Student: Which surface of the target does this antibody Fv cover?

Tutor: On 40S ribosomal protein S12, it covers a hydrophobic patch at the end of a helix, the residues just beyond it, and a long, highly charged loop. All structures and binding effects here come from computation rather than measurement.

Student: The target sequence is: MAEEGVAAGGVMDINTALQEVLKTALIHDGLARGIREAAEALDKCQAHLCVFASNCDEPMYVKLVEALCAEHQINLIKVDDNKKLGEWIGLCKIDREREPRKVVGCSCVVVKDYGKESQAKDVIEEYFKCKK

The starting binder is: VH: EVKLVESGGGLVKPGGSLKLSCAASGFTLYYYEMSWVRQTADKRLEWVASIDIFDDTYYSGSVKGRFTISRDIARNILYLQMSSLRSEDTAMYYCARMLTIFNFFNHWGQGTLVTVSS VL: DVVVTQTPLSLPVSLGDQASISCRSSEVVDDDDGNKFFEWYLQKPGQSPKLLIYKASDRYPGVPDRFSGSGSGTDFTLKISRVEAEDLGVYYCFDARYLPWKFGGGTKLEIK

Folding the sequences together gives this model.
């Protein structure tokens, strides 16, 4: 039996999976970071996943991103804090204990290339299947 | 696609100054730490200077006080202002993009040659 | 300042041989979480350096699996299981833990 070590309730938390997917994509140059790059990637049909911070106070940008994701049938995940998103995608200062001390907030990031297959990617894909 | 193109190298006398440029395309400098790395004729590599996404700057001891790294985000150009040049500063100067969370240089330019000689 | 010692300086091989290159840093490169800020680069003739290995053992995307990195603390090794002609050039290790960052002196991999 091909027990992958996750079948017995070892399902990775969705937030942990998202962080791992973004890290892997970052290493592979597979992220578009920020509203402008993300919108361009969506327009060019290069996007596989869109991550948006819900604490963006610009309703026009929120509507634009949502409309582009709907138009291109791109899965959208919202996170609650643009600073958390910035940390996850490497927009931070890292000290010797890897505690970030400064962060650039990022309201939107698009995954253009996941880089490699992973448990984290599988968790994200299953999340969207269950949301139907 | 990511591209880094260095320019501004040349022959200069000891004590002189030179300003190097690195034009970046395919990404914005705003989100990336950038570095200058040089290679001397004996093929040794030396990290020279870095500027992070917060505009904090870092220098090797051999160039501190003489070189200034800076960037123009609007034009997407990285700079290295070199002054008080010495013969040991003779090298091929590379512009390199760094991924800060892992401290590696994943994209390099082709370099620009600086020769300091009387 | 950290000192990075890389050996050998020249490594003549026949195609298909295994090659092994060693580096020692004067300071530990691990952080408290076990991340190793140590890298390997290859510079082929006429080209700029290219990243091969990061975190001491992780292959950068596109790097063939015949390249493997290992080590911890202060001692690190790059192995090439079967040298091909495209692998020829100068290899550099890099201690990226604390500023100022330091490269090893280089190892020229060349045909006997």
């Amino acid at each position: 039996m091909a027990e992958e070590g996750v079948a017995a309730g070892g399902v990775m938390d969705i937030n942990t999976a998202l962080q791992e997917v973004l890290k892997t994509a970052l290493i592979h140059d597979g992220l578009a970071r920020g509203i402008r790059e993300a919108a361009e990637a969506l327009d060019k049909c290069q996007a596989h996943l869109c991550v948006f911070a819900s604490n963006c106070d610009e309703p026009m940008y929120v509507k634009l991103v949502e409309a582009l994701c709907a138009e291109h049938q791109i899965n959208l995940i919202k996170v609650d804090d643009n600073k958390k998103l910035g940390e996850w995608i490497g927009l931070c200062k890292i000290d010797r204990e890897r505690e970030p001390r400064k962060v650039v907030g990022c309201s939107c990031v698009v995954v253009k290339d996941y880089g490699k297959e992973s448990q984290a990617k599988d968790v994200i894909e299953e999340y969207f299947k269950c949301k139907k | 696609e990511v591209k880094l193109v260095e320019s501004g190298g040349g022959l200069v006398k000891p004590g002189g100054s030179l300003k190097l440029s690195c034009a970046a395309s395919g990404f914005t400098l705003y989100y990336y730490e950038m570095s200058w790395v040089r290679q001397t004729a004996d093929k040794r590599l030396e990290w020279v200077a870095s500027i992070d996404i917060f505009d904090d700057t870092y220098y090797s001891g051999s160039v501190k006080g003489r070189f200034t790294i800076s960037r123009d985000i609007a034009r997407n150009i990285l700079y290295l202002q070199m002054s008080s040049l010495r013969s040991e500063d003779t090298a091929m100067y590379y512009c390199a993009r760094m991924l800060t969370i892992f401290n590696f240089f994943n994209h390099w330019g082709q370099g620009t040659l600086v020769t300091v000689s009387s | 300042d950290v000192v990075v010692t890389q050996t050998p300086l020249s490594l003549p091989v026949s195609l298909g041989d295994q090659a092994s290159i060693s580096c020692r840093s004067s300071e530990v490169v691990d952080d408290d979480d076990g991340n190793k800020f140590f890298e390997w680069y290859l510079q082929k003739p006429g080209q700029s350096p290219k990243l091969l290995i990061y975190k001491a053992s992780d292959r950068y995307p596109g790097v063939p699996d015949r390249f493997s990195g290992s080590g911890s603390g202060t001692d690190f090794t790059l192995k090439i299981s079967r040298v091909e002609a495209e692998d020829l050039g100068v290899y550099y290790c890099f201690d990226a833990r604390y500023l100022p960052w330091k490269f090893g002196g280089g190892t020229k991999l060349e045909i006997k």

How do we refer to residues?

Tutor: Binder residues carry HC or LC, for heavy or light chain; all others are the target's. Numbering runs sequentially along each chain, not by an antibody scheme. Each trial mutates the template, the best design so far.

Student: In trial 1, does histidine in place of HC Phe54, with tyrosine in place of LC Pro61, do anything to binding at all?

Tutor: Yes, it is predicted to weaken it. HC Phe54, in CDR-H2, nestles against Cys92, Lys93, Lys102, Val103 and Val104, while LC Pro61 rests on Ile27 and His28. The mutant cannot be placed reliably on the target, so disruption of that packing is only an inference.

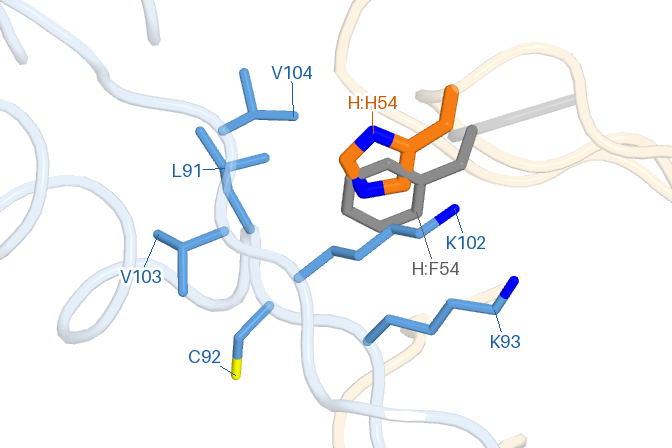
Histidine (orange) in place of HC Phe54 (gray), with target residues including Lys93 and Val104 (blue). Each close-up shows one of several predicted models, with close polar atoms joined by dashes; the text goes by what most predictions agree on, which may be fewer bonds.

Student: Trial 2 puts glutamine in place of HC Ile101, glutamate in place of LC Asp32 and tyrosine in place of LC Phe37. Does the binder hold on any differently?

Tutor: Yes, it is expected to lose hold. HC Ile101, in CDR-H3, grazes Leu26 and Ile94, whereas the glutamine lies against Gly90. LC Tyr37 reaches Ile94, and LC position 32 stays out of contact. These shifts don't clearly explain the decline.

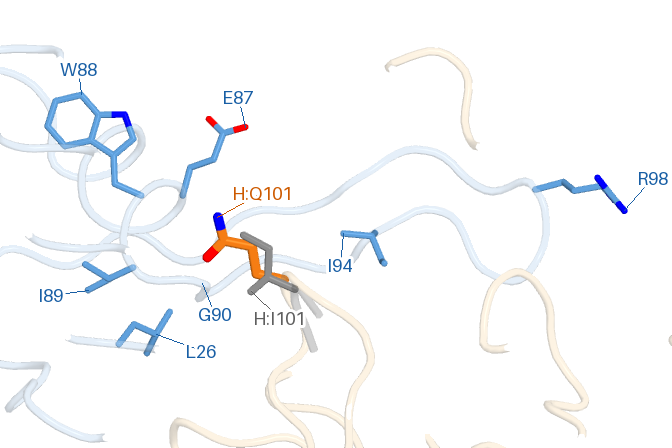
Glutamine in place of HC Ile101, with target Leu26, Gly90 and Ile94.

Student: In trial 3, do glycine in place of LC Leu99 and phenylalanine in place of LC Trp101 improve complementarity?

Tutor: Yes, predicted binding improves, and this becomes the template. Neither original CDR-L3 residue touches the target consistently. Now LC Phe101 brushes Arg96, and HC Ile101 meets Gly90. Smaller side chains may let the loops settle, though neither mutation can be credited alone.

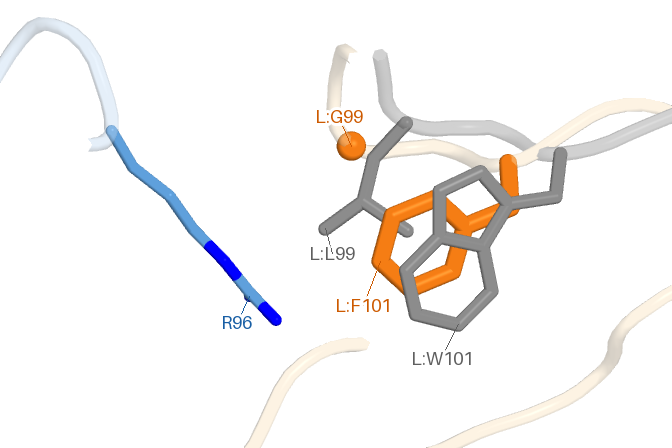
Phenylalanine in place of LC Trp101 and glycine in place of LC Leu99, with target Arg96.

Student: What consequence does trial 4 have, with serine in place of both HC Thr28 and LC Ala96?

Tutor: Essentially none; modelled binding is about the same, and the template stays. Either small hydroxyl side chain at HC position 28, in CDR-H1, only skims Glu37, and LC position 96 makes no lasting contact.

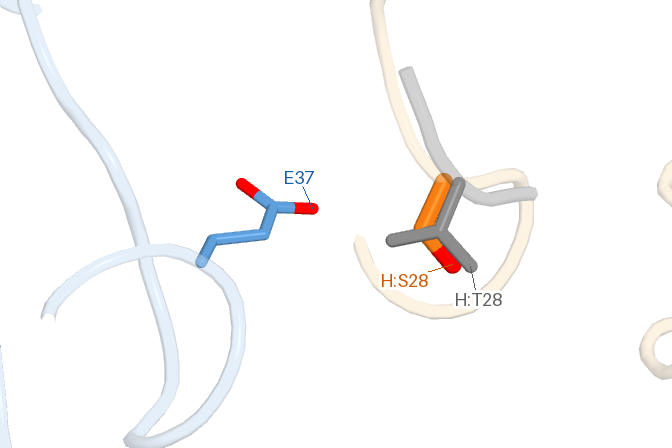
Serine in place of HC Thr28, with target Glu37.

Student: Describe trial 5: serine in place of HC Thr28, plus methionine in place of HC Phe104.

Tutor: Improvement, by prediction, and both join the template. HC position 104 has no stable contact before or after, but nearby HC Thr100 gains a hydrogen bond to the Gly90 backbone and HC Asn103 meets Ile94. Meanwhile HC Ile101 leaves Gly90 and HC Phe102 leaves Ile27. Since the serine looks neutral in trial 4, the methionine probably helps by rearranging CDR-H3.

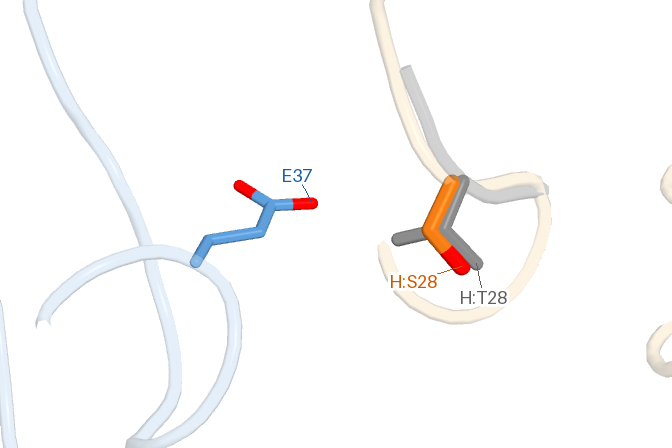
Serine in place of HC Thr28, beside target Glu37.

Student: Does trial 6, with leucine in place of LC Tyr60 and glutamate in place of LC Tyr98, affect binding at all?

Tutor: Yes, it weakens computed binding. In CDR-L2, the leucine hardly reaches Ile27, where the ring sits snugly. The glutamate trades packing on Asp95 for a salt bridge to Arg96, but LC Arg97 comes near that same positive charge. HC Tyr31 and HC Thr100 also lose hydrogen bonds to the target backbone. The new bridge apparently cannot compensate.

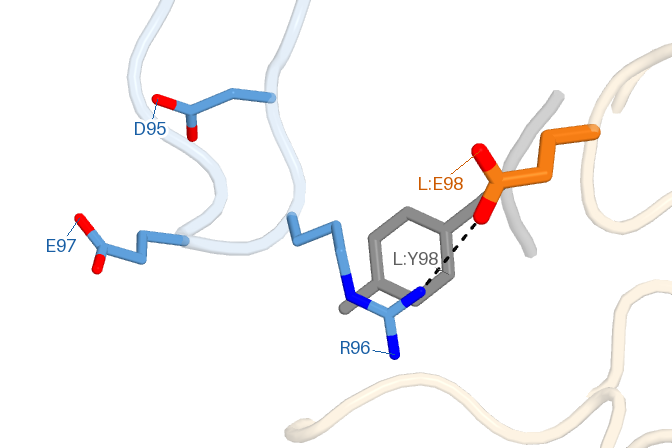
Glutamate in place of LC Tyr98, with target Asp95, Arg96 and Glu97.

Student: If we swap in phenylalanine in place of both HC Tyr31 and HC Leu99 for trial 7, does the grip change?

Tutor: Yes, the predicted grip loosens. HC Phe31 still lies against Arg33 and Leu91, but lacks the hydroxyl, and this position's hydrogen bonds to Arg33 disappear. HC Phe99 touches Ile27 as well as Leu26, yet HC Thr100 loses its bond to Gly90. Lost polar contacts plausibly outweigh the added packing.

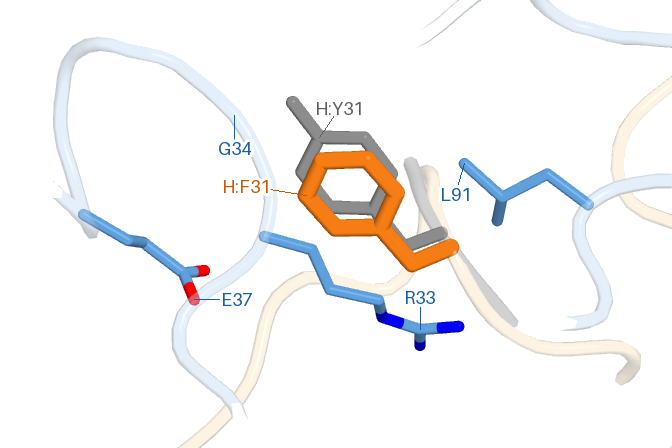
Phenylalanine in place of HC Tyr31, with target Arg33 and Leu91.

Student: Does trial 8 improve the fit, with leucine in place of HC Thr100 and asparagine in place of LC Tyr98?

Tutor: No, modelled binding worsens. The threonine bonds to the Gly90 backbone and leans on Ile94; leucine, with no hydroxyl, merely grazes that loop. The shorter asparagine gives up Asp95. Lys93 also loses HC Asp56 and HC Tyr58 as partners, though it gains HC Glu33.

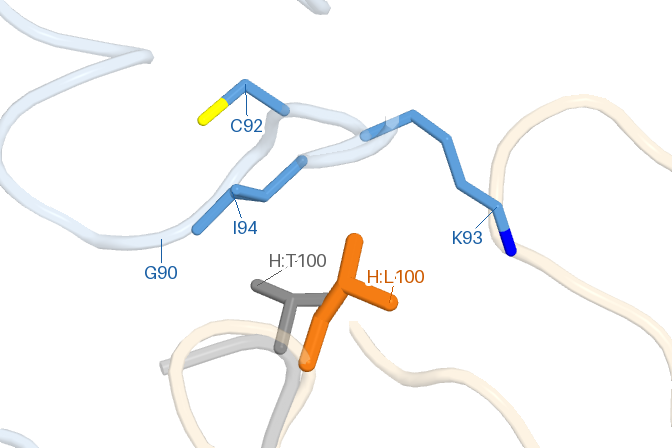
Leucine in place of HC Thr100, with target Gly90, Lys93 and Ile94.

Student: What follows in trial 9 from isoleucine in place of HC Glu33 and valine in place of HC Ile53?

Tutor: Binding is predicted to become weaker. HC position 33 exchanges a salt bridge with Arg96 for nonpolar contact with Ile94, which HC Thr100 and HC Asn103 lose. The valine, a carbon smaller, keeps Val104 but misses Leu91. Either charge or reach could matter.

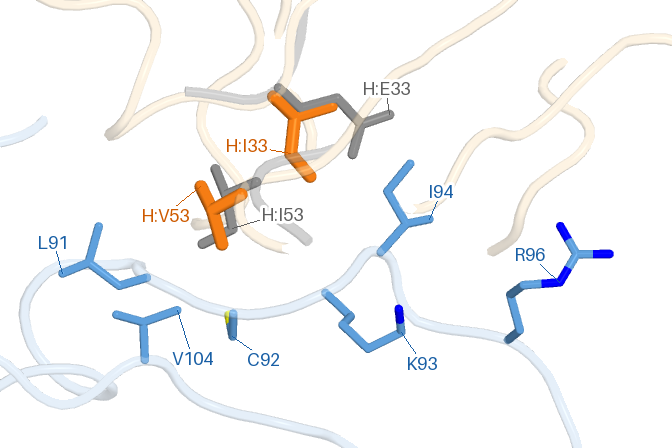
Valine in place of HC Ile53 and isoleucine in place of HC Glu33, with target Leu91, Arg96 and Val104.

Student: Give me a verdict on trial 10: phenylalanine in place of HC Leu29, glutamate in place of LC Asp30 and serine in place of LC Ala96.

Tutor: Improvement, as computed, and all three enter the template. None of these positions engages the target steadily, before or after, so the effect is presumably indirect. HC Tyr58 gains packing on Glu97, and LC Arg97 on Asp95. However, CDR-H3 loses contacts with Ile94 and HC Asp56 nears the like-charged Glu99, leaving the cause unclear.

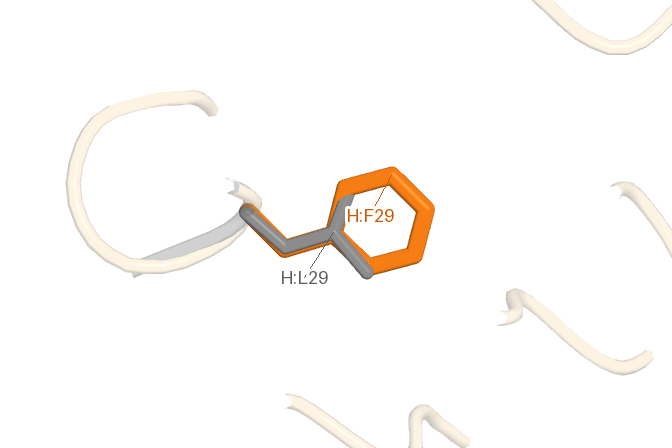
Phenylalanine in place of HC Leu29, with no target residue close enough to draw.

Student: In trial 11, do glutamine in place of HC Phe54 and tryptophan in place of LC Phe101 do anything to binding?

Tutor: Yes, they are expected to weaken it. Glutamine hydrogen-bonds to Lys93 and keeps Val104, but surrenders Cys92, Lys102 and Val103, and HC Asp56 loses its bridge to Lys102. The tryptophan keeps Arg96 and adds Ile94. Together with trial 1, this suggests HC position 54 suits a nonpolar ring, which can cover valines and the hydrocarbon stems of lysines.

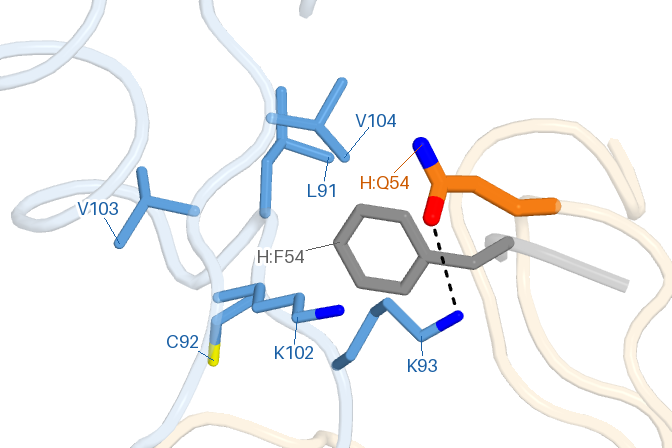
Glutamine in place of HC Phe54, with target Lys93, Lys102 and Val104.

Student: Trial 12 has alanine in place of HC Ile101, leucine in place of LC Val29 and tryptophan in place of LC Phe101. Does it hold on differently?

Tutor: Yes, it loses hold in the prediction. Alanine seems too short to keep the isoleucine's contact with Leu26. The tryptophan lets go of Arg96, and LC position 29 remains out of contact. Also gone are HC Thr100's bond to Gly90 and LC Arg97's salt bridge to Asp95.

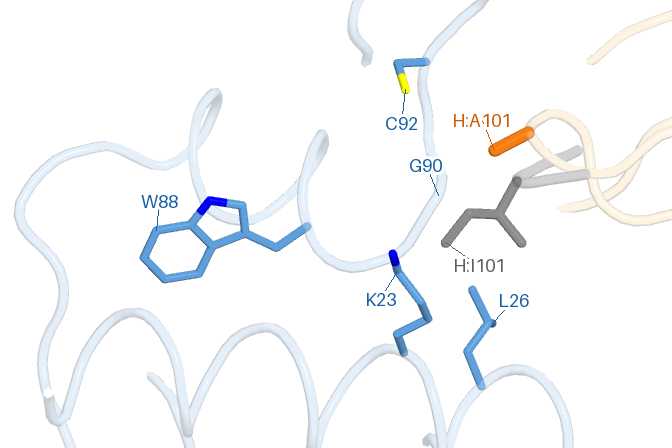
Alanine in place of HC Ile101, with target Leu26 and Gly90.

Student: Is complementarity better in trial 13, with leucine in place of HC Ile101 and tryptophan in place of LC Phe101?

Tutor: No, computed binding worsens. Leucine, equal in size but differently branched, shifts from Leu26 to Gly90. The tryptophan keeps Arg96 here, yet the same hydrogen bond and salt bridge vanish. Both trials include the tryptophan, so we cannot blame HC position 101 alone.

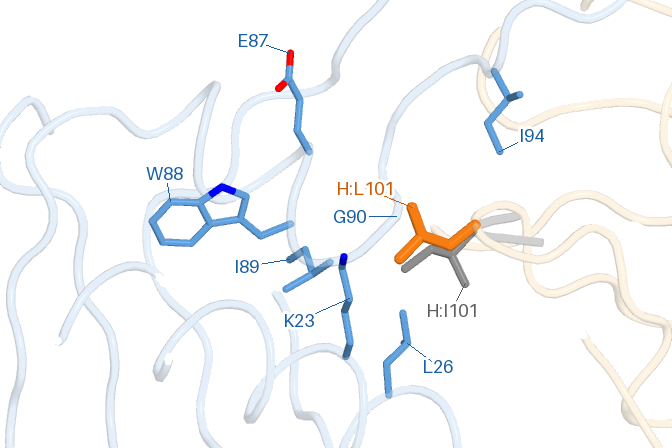
Leucine in place of HC Ile101, with target Leu26, Trp88 and Gly90.

Student: What is the consequence of trial 14: proline in place of HC Ser50, tryptophan in place of LC Tyr60 and asparagine in place of LC Arg97?

Tutor: Predicted binding becomes weaker. The tryptophan preserves packing on Ile27, but neutral asparagine forfeits the salt bridge with Asp95. Proline loses the serine's faint touch on Arg96 and may distort CDR-H2, since HC Tyr58 releases Lys93 and Arg96.

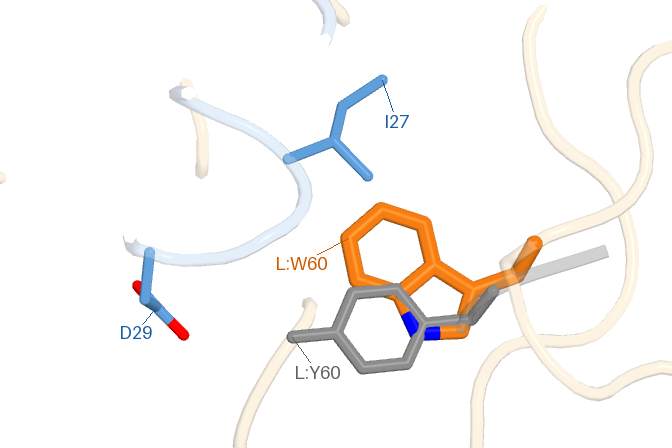
Tryptophan in place of LC Tyr60, with target Ile27 and Asp29.

Student: What effect has trial 15, with leucine in place of HC Glu33, lysine in place of LC Arg97 and tyrosine in place of LC Gly99?

Tutor: None, or close to it, as modelled, so the template stays. The salt bridges to Arg96 and Asp95 go, but the leucine, the tyrosine and CDR-H3 gather around Ile94, which the lysine just skims. The tyrosine's backbone also bonds to Arg98. New packing may offset the lost charge pairs.

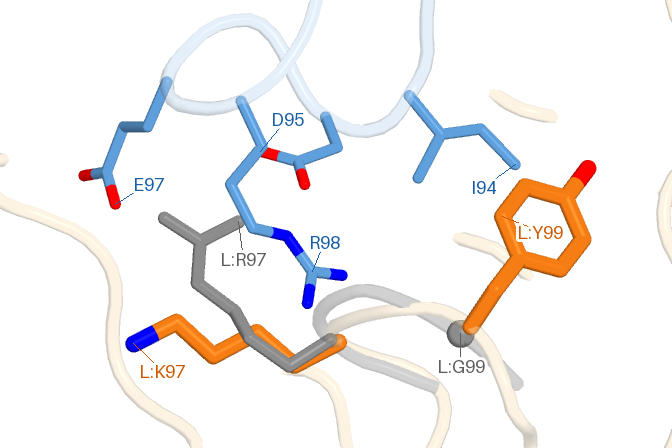
Tyrosine in place of LC Gly99 and lysine in place of LC Arg97, with target Ile94, Asp95 and Arg98.

Student: Does trial 16 alter binding, with tyrosine in place of LC Phe37 and leucine in place of both LC Phe38 and LC Gly99?

Tutor: Yes, it is predicted to weaken it greatly. Where glycine only brushes Glu97, LC Leu99 lies against it and Arg96, adding a backbone hydrogen bond. LC Tyr37 reaches Ile94. Packing is lost elsewhere on Val104, Arg96 and Asp95, but the contacts hardly explain so large a drop. LC position 38 stays off the target, so shrinking it might disturb the antibody's own packing.

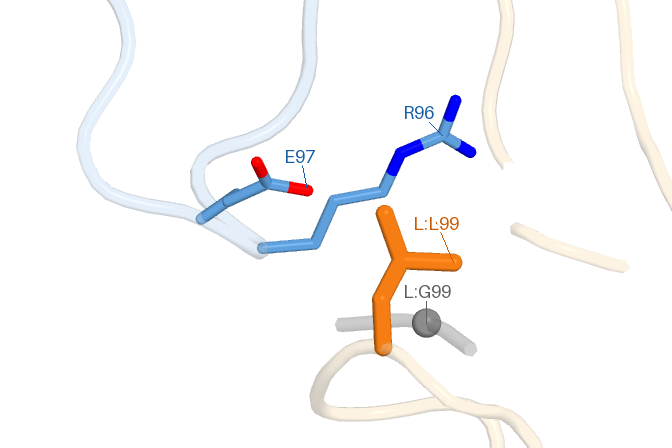
Leucine in place of LC Gly99, with target Arg96 and Glu97.

Student: With tyrosine in place of LC Phe37 and tryptophan in place of LC Phe101 in trial 17, is the hold any different?

Tutor: Yes, the expected hold is far weaker. Neither new ring makes lasting contact, so LC Phe101's packing on Arg96 is lost, while LC Arg97 and LC Tyr98 both leave Asp95. Extra bulk may displace CDR-L3. Every trial introducing either mutation fares worse, though neither is tested alone.

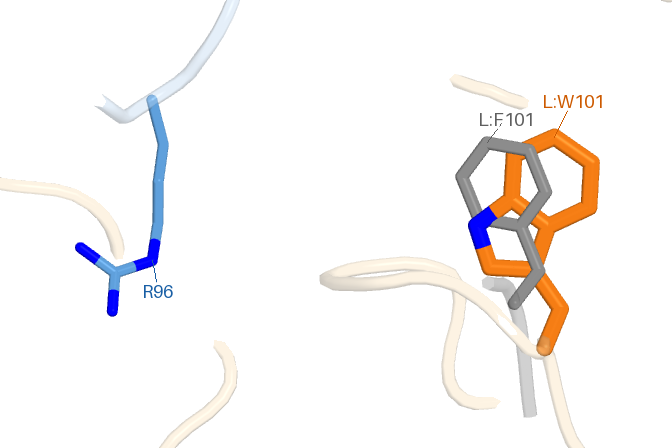
Tryptophan in place of LC Phe101, with target Arg96.

Student: Which design is best overall?

Tutor: The template from trial 10, predicted to bind far better than the start. It carries HC Ser28, HC Phe29, HC Met104, LC Glu30, LC Ser96, LC Gly99 and LC Phe101.

Its sequence is: VH: EVKLVESGGGLVKPGGSLKLSCAASGFSFYYYEMSWVRQTADKRLEWVASIDIFDDTYYSGSVKGRFTISRDIARNILYLQMSSLRSEDTAMYYCARMLTIFNMFNHWGQGTLVTVSS VL: DVVVTQTPLSLPVSLGDQASISCRSSEVVEDDDGNKFFEWYLQKPGQSPKLLIYKASDRYPGVPDRFSGSGSGTDFTLKISRVEAEDLGVYYCFDSRYGPFKFGGGTKLEIK

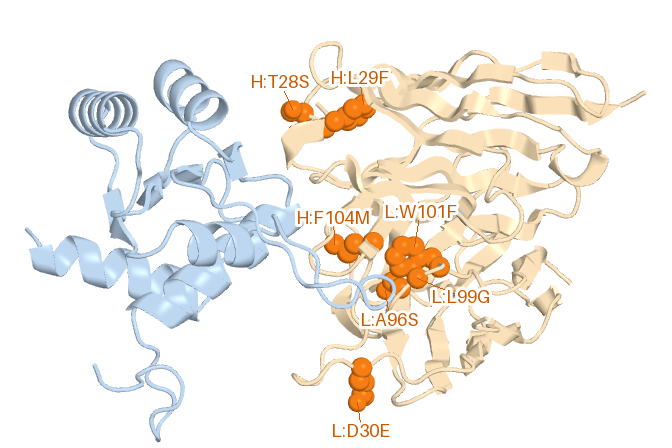
The final complex, with the target pale blue, the binder pale orange and side chains that differ from the start as orange spheres.

Student: So what does this target want from a binder?

Tutor: The predictions favor nonpolar cover for Leu26 and Ile27, supplied in the final design by HC Leu99, HC Ile101, HC Met104, LC Tyr54, LC Tyr60 and LC Pro61. Around Leu91 and Val104, they favor branched HC Ile53 and aromatic HC Phe54.

They also favor matched charges: HC Asp52 and HC Asp56 at Lys93, HC Glu33 at Arg96, HC Arg97 at Asp29, and LC Arg97 at Asp95, although packing may substitute for some. Hydroxyls on HC Tyr31 and HC Thr100 suit the target's exposed backbone.

The gains come from positions with little or no initial contact, so the margins look worth varying. Since every trial combines mutations, the cautions are tentative: avoid polar replacements for HC Phe54, removing those hydroxyls, replacing HC Ile101, and enlarging LC Phe37 or LC Phe101.